# Side-chain replacements in a nanobody against a GyrI-like protein

The target is a GyrI-like domain-containing protein from Bacillaceae, possibly a single domain of it.

Target sequence: MSYDILTLAAYRAIGLKWEGTFSEIVPNLKNVIQQMEDRADELEHKINSNIQLGLSYHTIENGFVHYAVYEVSEEQEIPDGMMEIKVPERTYV

Starting nanobody, numbered sequentially along the chain: QVQLVESGGGLVQPGGSLRLSCVASGFTVSDFSMNWFRQAPGKEREFVAGVARGTGTPYYADSVKGRFTVSRDDAKNTVYLQMNSLKPEDTGVYYCKRQRRGGVPELWGQGTQVTVSS

Structure prediction before any mutation:
């Protein structure tokens, strides 16, 4: 077995935040993902307009936070109801 | 020529209701996310609610969720904001906004005054 070292550079993303319990996933998570897809062309400078990123963090008891976002190459005016996140550089083994 | 005209504002007591209308001319409302903002005296405009392009999925600021309902009538090219359980802190000038999209710039209406006072 071999291990590859992968370092992903820090990046900027813009989109929608959802948070809730596991029991609230249906239909709420699907709805936020669809909303972000519907509004994707409000963002300029998307790195890959065909790829919506889903970033999930288990920072809530019995649930999680999900970011439905697109990576963008530069700062821009944030569309109404959206937010910017900055994802730090990460090294994977 | 593109234009947004808000109406339906007025004076109402706490706990009351109002329905605002935003009539669009010169473009089709379903082609854009359409948003409501409000501005209290001495404060910045703040986002209230909106309806997404395409599916028309509504979205709300936390301060109005459960009390306000945004909707779109494509046949009348109009966006509505139904405001229930109004509070004094909801007082302000309410603006309709067409969200920018694909090189088409944002567009603002001139606003309609909502006053919630006993």

All structures and effects on binding are computed predictions rather than measurements.

## Mutant 1

The nanobody replacement p.Tyr59Gly, in CDR2, is predicted to be harmful. Tyr59 lies against target Gln35 and Arg39, and with glycine no reliable complex is modelled. Removing the ring probably takes away a surface that supports both long side chains. The starting design remains the parent sequence, the best design so far and the basis for the next mutant.

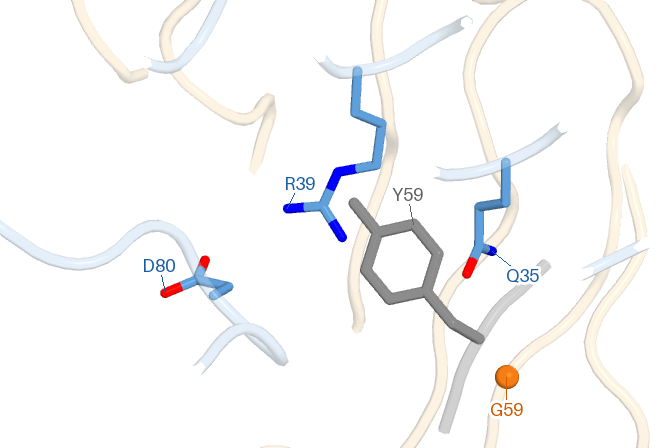
The p.Tyr59Gly site with target Gln35, Arg39 and Asp80, showing the old side chain in gray, the new in orange and target residues in blue. In every panel, a dashed line is a polar contact in that particular model; the text goes by what most predictions agree on, which may be fewer bonds.

## Mutant 2

Combining p.Tyr59Ile with p.Arg100Glu in CDR3 ranks worse. The parent's Arg100 hydrogen-bonds to the backbone of target Glu42 and Glu77, whereas the mutant cannot be placed with confidence. Glutamate brings negative charge to an acidic patch, and isoleucine lacks the flat face of tyrosine, so either could be responsible.

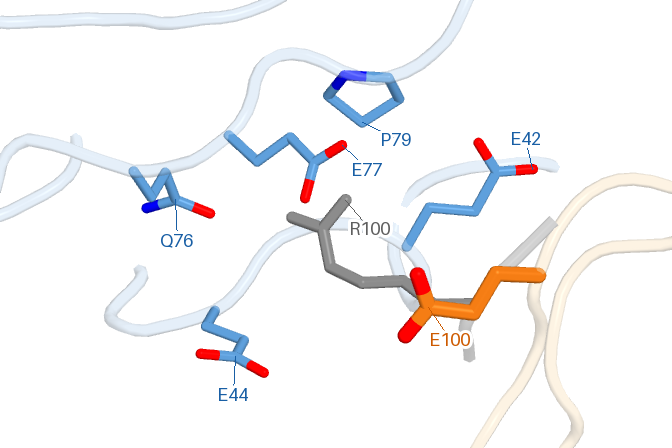
The p.Arg100Glu site with target Glu42, Glu44 and Glu77.

## Mutant 3

The pair p.Tyr59Trp and p.Gly102His is computed to be unfavorable. In the parent, CDR3 Gly102 makes a backbone-to-backbone hydrogen bond with target Asp41. Both replacements add bulk, and no dependable binding geometry emerges. Although tryptophan keeps position 59 aromatic, its effect cannot be separated from that of histidine.

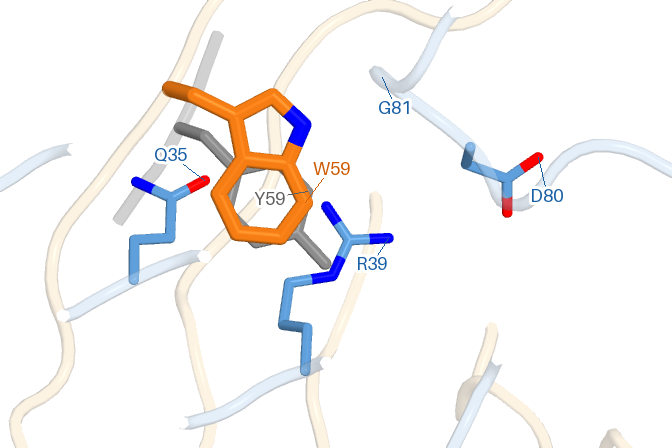
The p.Tyr59Trp site with target Gln35, Arg39, Asp80 and Gly81.

## Mutant 4

In CDR2, p.Thr57Ser is predicted to be very helpful. Threonine only grazes target Gln35 and Asp38, while serine packs against Gln35. Dropping the methyl group while keeping the hydroxyl may let the loop settle closer to the target helix. This mutant becomes the parent sequence.

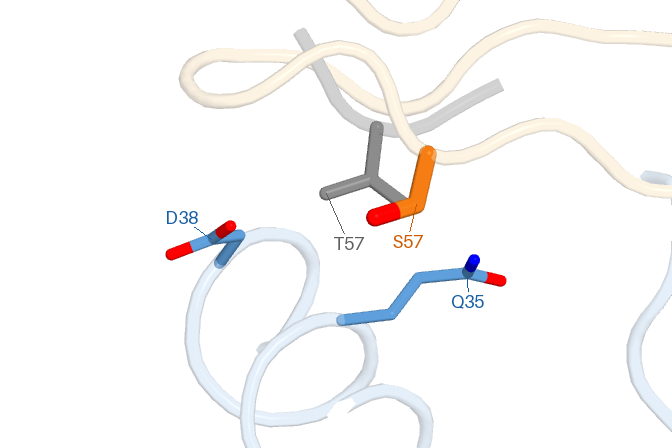
The p.Thr57Ser site with target Gln35 and Asp38.

## Mutant 5

Two CDR1 replacements, p.Ser33Thr and p.Asn35Glu, together rank worse. Ser33 hydrogen-bonds to target Arg39 and Glu42, but threonine retains only the Glu42 bond. Glu35 forms a salt bridge with Arg39, yet puts a negative charge beside target Asp80, formerly the hydrogen-bond partner of Asn35. Nearby packing on target Gln35 and Gly81 also disappears. Repulsion and lost contacts plausibly outweigh the new bridge.

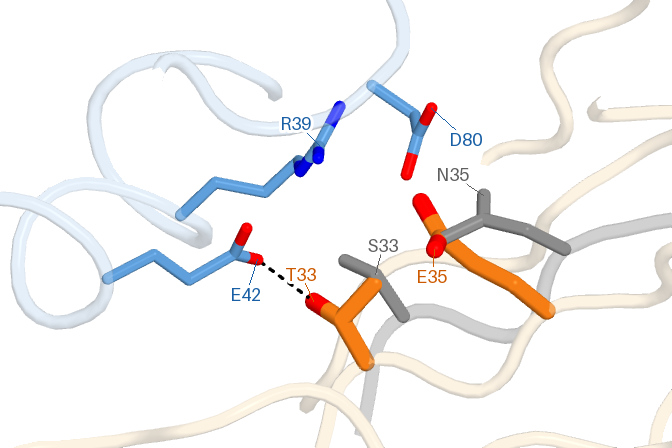
The p.Ser33Thr and p.Asn35Glu sites with target Arg39, Glu42 and Asp80.

## Mutant 6

The CDR2 replacement p.Thr55Arg is computed to be unfavorable. It trades a hydrogen bond to target Asp38 for a salt bridge and reaches target Gln34. Nanobody Arg53 also gains a bridge to target Asp41, and Ser57 switches from packing to hydrogen bonding with target Gln35, while Tyr59 loses touch with target Gly81. These mostly attractive changes do not readily explain the result.

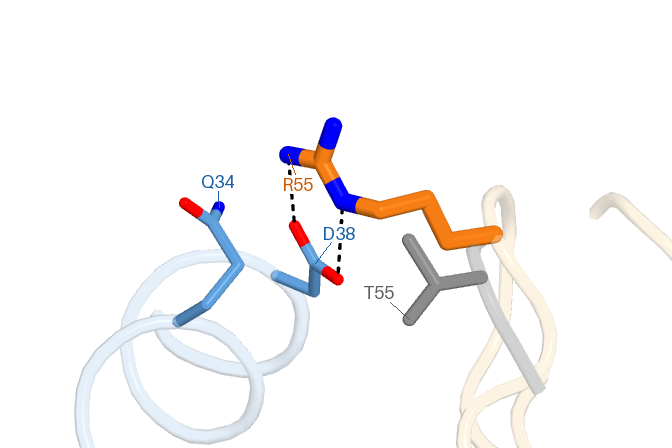
The p.Thr55Arg site with target Gln34 and Asp38.

## Mutant 7

Pairing p.Gly54Lys with p.Thr55Arg ranks better. Gly54 has no stable partner, but lysine packs against target Asp38, which Arg55 both rests on and engages in a salt bridge. Ser57 again hydrogen-bonds to target Gln35. Since Arg55 alone is unfavorable, Lys54 makes the difference in this context, perhaps by helping to enclose the aspartate with positive side chains. Both replacements enter the parent sequence.

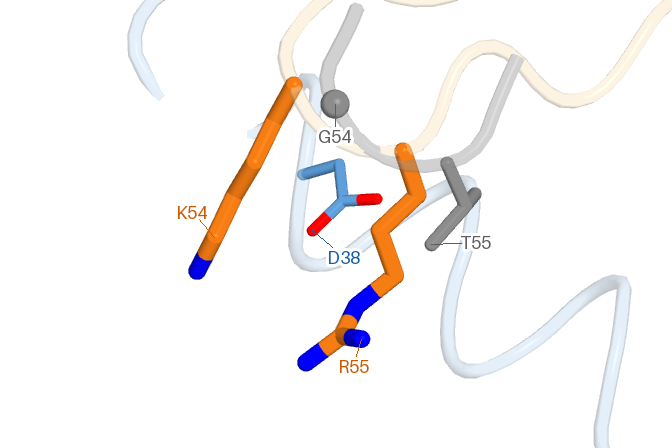
The p.Gly54Lys and p.Thr55Arg sites with target Asp38.

## Mutant 8

Together, p.Ala52Thr and p.Arg53His in CDR2 are predicted to be very harmful. The parent's Ala52 fits against target Gln35 and Arg39, and Arg53 hydrogen-bonds to the backbone of target Asp38. The mutant has no credible modelled placement. Threonine may crowd a tight space, or the shorter, mostly neutral histidine may fail to stand in for arginine.

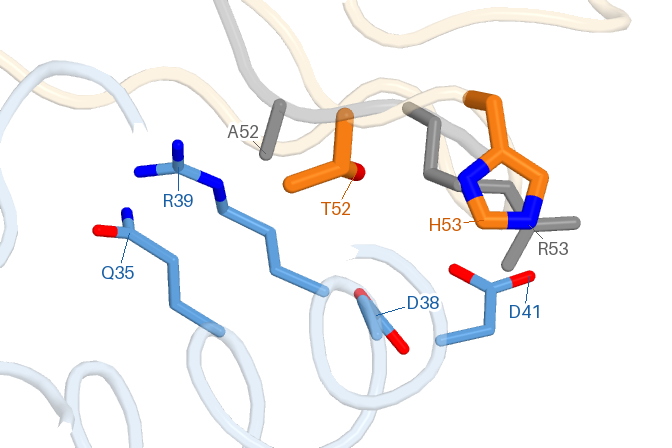
The p.Ala52Thr and p.Arg53His sites with target Gln35, Asp38, Arg39 and Asp41.

## Mutant 9

A mutant carrying p.Ser57Leu and p.Arg101His ranks far worse. Leucine touches target Asn31 and Gln35 but cannot supply serine's side-chain hydrogen bond to Gln35. In CDR3, histidine still touches target Asp41, without arginine's salt bridge. Neighboring Gln99 and Arg100 also lose polar links to target Asp80 and Glu44, respectively. Packing seems a poor substitute for these interactions.

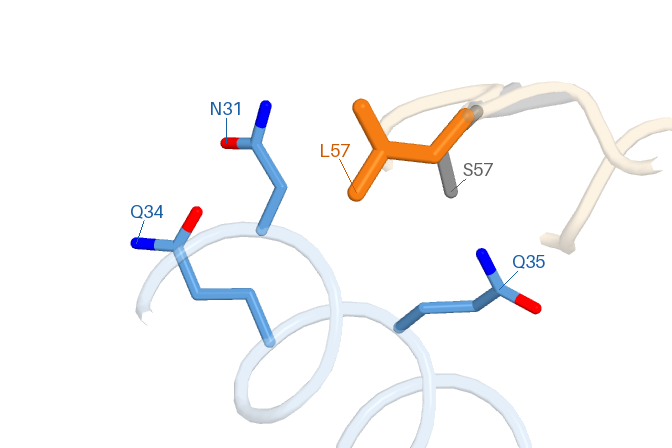
The p.Ser57Leu site with target Asn31, Gln34 and Gln35.

## Mutant 10

The combination of p.Pro58Gly in CDR2 and p.Gly102Pro in CDR3 is predicted to be helpful. Position 58 keeps its backbone hydrogen bond to target Gln35. Pro102 gives up the backbone bond to target Asp41 and instead packs on target Glu42 and Glu44, while Arg53 gains a salt bridge to Asp41. A freer CDR2 and a stiffer CDR3 could each contribute. The parent sequence acquires both replacements.

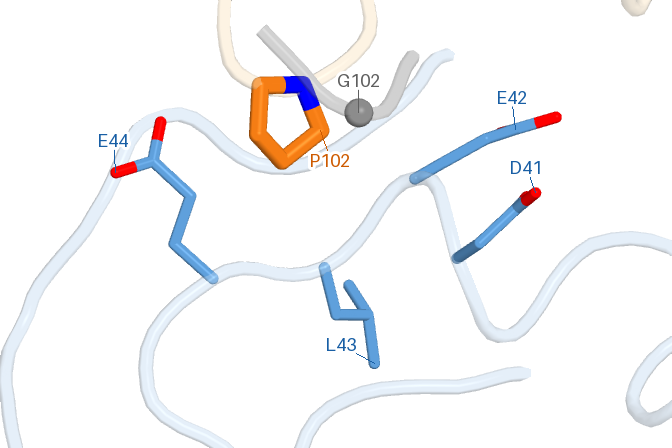
The p.Gly102Pro site with target Asp41, Glu42, Leu43 and Glu44.

## Mutant 11

Introducing p.Tyr59Arg with p.Arg101Lys is computed to be strongly unfavorable. The parent uses these positions to pack on target Gln35 and Arg39 and to bridge to target Asp41, but the mutant yields no trustworthy complex. Arg59 might repel Arg39, and lysine, although positive, might not reproduce the reach of Arg101.

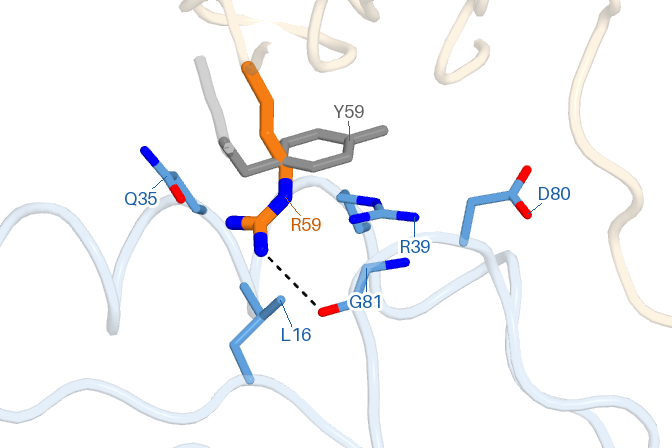
The p.Tyr59Arg site with target Gln35, Arg39, Asp80 and Gly81.

## Mutant 12

With p.Lys97Arg and p.Gln99Lys in CDR3, the nanobody ranks far worse. Arg97 preserves the salt bridge to target Asp80 but not the packing. Lys99 still touches target Glu42, yet loses target Pro79 and the hydrogen bond to the Asp80 backbone. Ser33 and Asn35 lose their hydrogen bonds too, despite new CDR2 contacts with target Glu37 and Asp38. This region appears to need precise fit more than extra positive charge.

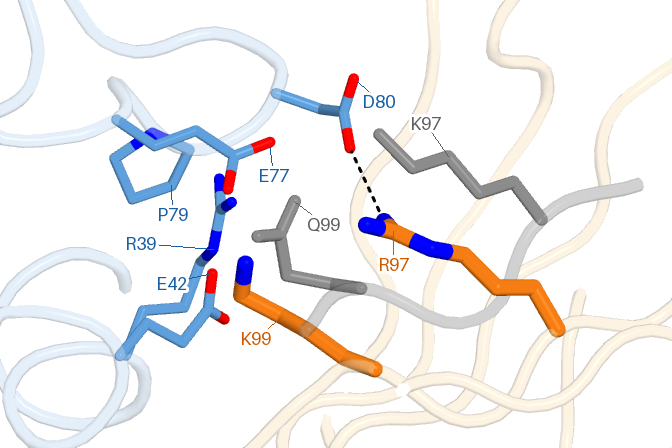
The p.Lys97Arg and p.Gln99Lys sites with target Arg39, Glu42, Pro79 and Asp80.

## Mutant 13

The replacements p.Asn35Arg and p.Gly58Asn are jointly predicted to be very harmful. In the parent, Asn35 hydrogen-bonds to target Asp80 and the Gly58 backbone to target Gln35. The mutant's position is too uncertain to assign contacts. Arginine complements Asp80 in charge but may be too long here, and asparagine may restrict CDR2.

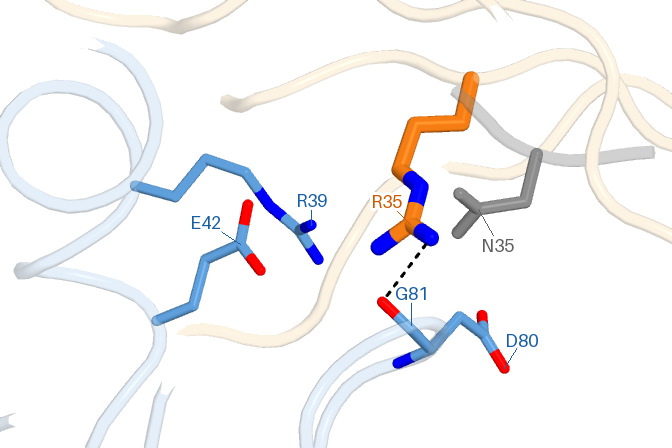
The p.Asn35Arg site with target Arg39, Glu42, Asp80 and Gly81.

## Mutant 14

Making p.Ser33Thr alongside p.Ser57Gly is computed to be highly unfavorable. This time Thr33 keeps hydrogen bonds to both target Arg39 and Glu42, and Tyr59 gains one to Arg39. Gly57, however, loses serine's side-chain and backbone bonds to target Gln35. That loss is the likelier cause, although neither replacement is tested alone.

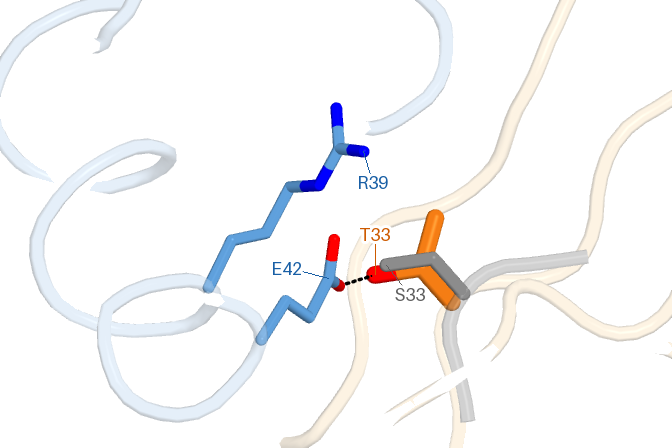
The p.Ser33Thr site with target Arg39 and Glu42.

## Mutant 15

The double replacement p.Tyr59Leu and p.Gln99Asp ranks far worse. No convincing complex is modelled. Leucine removes the ring that lies against target Gln35 and Arg39. Aspartate is shorter than Gln99, cannot donate a side-chain hydrogen bond to the backbone of target Asp80, and brings negative charge toward target Glu42. Either change could upset the fit.

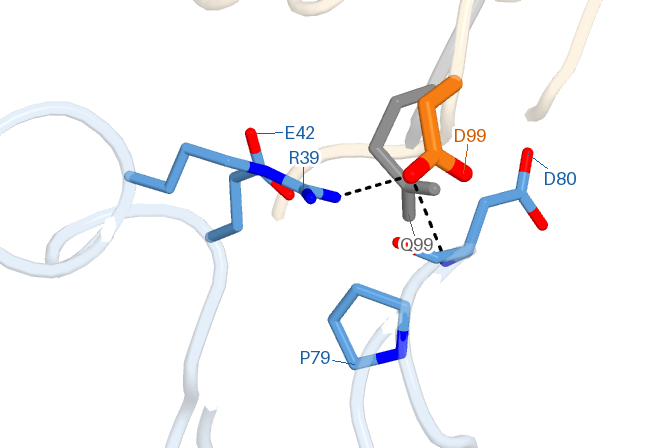
The p.Gln99Asp site with target Arg39, Glu42, Pro79 and Asp80.

## Mutant 16

On its own, p.Gly58Arg is predicted to be very harmful. The backbone hydrogen bond to target Gln35 disappears, and arginine makes little contact in return. Arg55 gains a bond to target Gln34, but Ser33, Phe47 and Lys54 lose contacts with target Arg39, Gly81 and Asp38, respectively. The long side chain seems to shift the nanobody's seating.

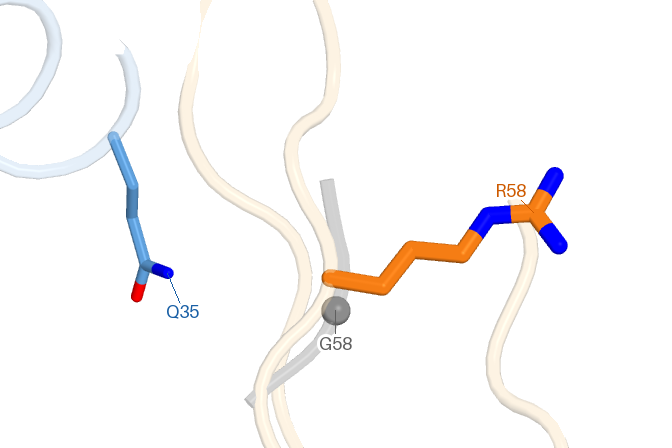
The p.Gly58Arg site with target Gln35.

## Mutant 17

Restoring two starting residues through p.Ser57Thr and p.Gly58Pro ranks far worse. Both positions lose their hydrogen bonds to target Gln35, and framework Phe47 separates from target Asp80 and Gly81. Added CDR3 packing evidently does not compensate. The result agrees with the earlier preference for Ser57, though proline may share the responsibility.

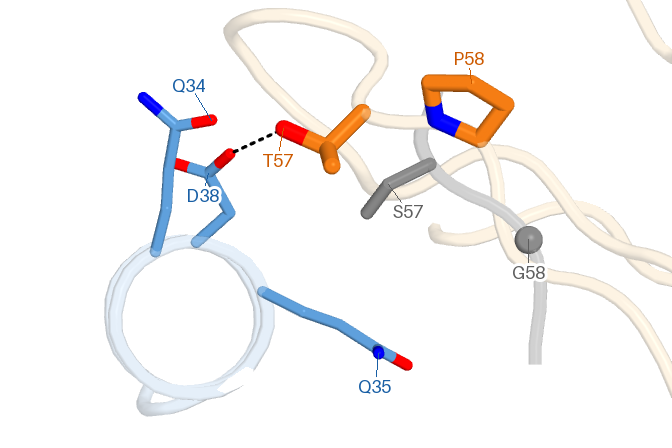
The p.Ser57Thr and p.Gly58Pro sites with target Gln34, Gln35 and Asp38.

## Mutant 18

At CDR3 position 102, p.Pro102Phe is computed to be unfavorable. Phenylalanine restores the backbone hydrogen bond to target Asp41 and still touches target Glu44, but no longer packs on target Glu42. Arg100 also gains a bond to the Glu42 backbone. Proline's compact, rigid ring may therefore be worth more here than the added hydrogen bonds.

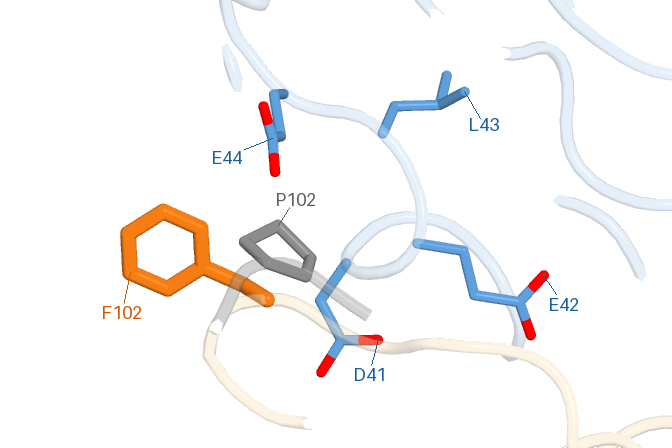
The p.Pro102Phe site with target Asp41, Glu42, Leu43 and Glu44.

## Mutant 19

Coupling p.Gly58Pro with p.Glu106Leu in CDR3 is predicted to be very harmful. Pro58 retains the backbone bond to target Gln35, and Leu106 removes a negative charge near target Glu77 without forming a lasting contact. Although Lys54, Arg100 and Pro102 gain contacts, Gln99 loses its hold on target Pro79 and Asp80, and Arg100 loses its salt bridge to Glu77. Any relief of repulsion seems outweighed, but which replacement causes the rearrangement is unresolved.

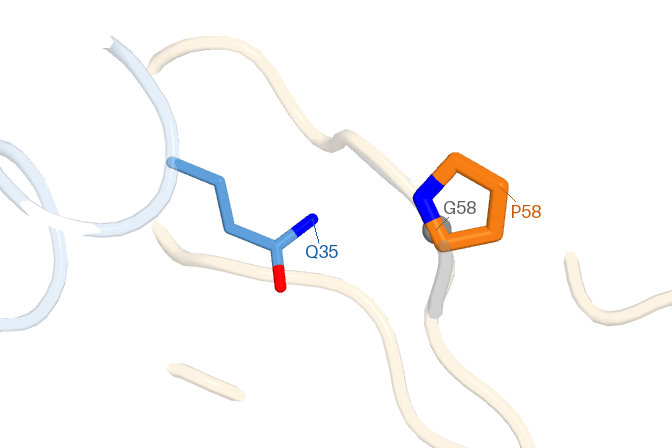
The p.Gly58Pro site with target Gln35.

## What the predictions favor

Mutant 10 is the best design overall. It carries p.Gly54Lys, p.Thr55Arg, p.Thr57Ser, p.Pro58Gly and p.Gly102Pro, has a confidently modelled interface, and ranks far better than the starting nanobody.

Final sequence: QVQLVESGGGLVQPGGSLRLSCVASGFTVSDFSMNWFRQAPGKEREFVAGVARKRGSGYYADSVKGRFTVSRDDAKNTVYLQMNSLKPEDTGVYYCKRQRRPGVPELWGQGTQVTVSS

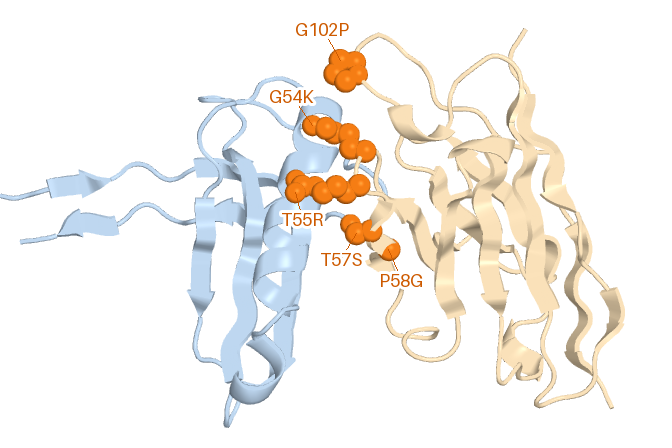
The whole final complex, with the target in pale blue, the nanobody in pale orange and side chains that differ from the start as orange spheres.

Along the target's acidic helix, the predictions favor long, positive side chains. Nanobody Arg53 and Arg101 pair with target Asp41, and Arg55 with target Glu37 and Asp38, although Arg55 is favorable only in the mutant that adds Lys54. Beyond the helix, Arg100 bridges to target Glu44 and Glu77, and compact Pro102 rests on target Glu42 and Glu44.

Around target Gln35 and Arg39, the preferred arrangement is a group of small residues beside an aromatic ring. Ser57 and the Gly58 backbone hydrogen-bond to Gln35, Ser33 bonds to Arg39 and target Glu42, and Ala52 and Tyr59 supply packing. Target Asp80 is held by Asn35, Lys97 and Gln99, with framework Phe37 and Phe47 packed against it.

The predictions argue against removing the Tyr59 ring, adding a methyl group at position 57, or placing bulky side chains at 58 or 102. With less certainty, because the evidence comes from paired replacements, they also disfavor acidic residues at 35, 99 and 100, histidine in place of the interface arginines, and larger positive residues around target Asp80. Complementary charge appears useful only where the surrounding hydrogen bonds and packing survive.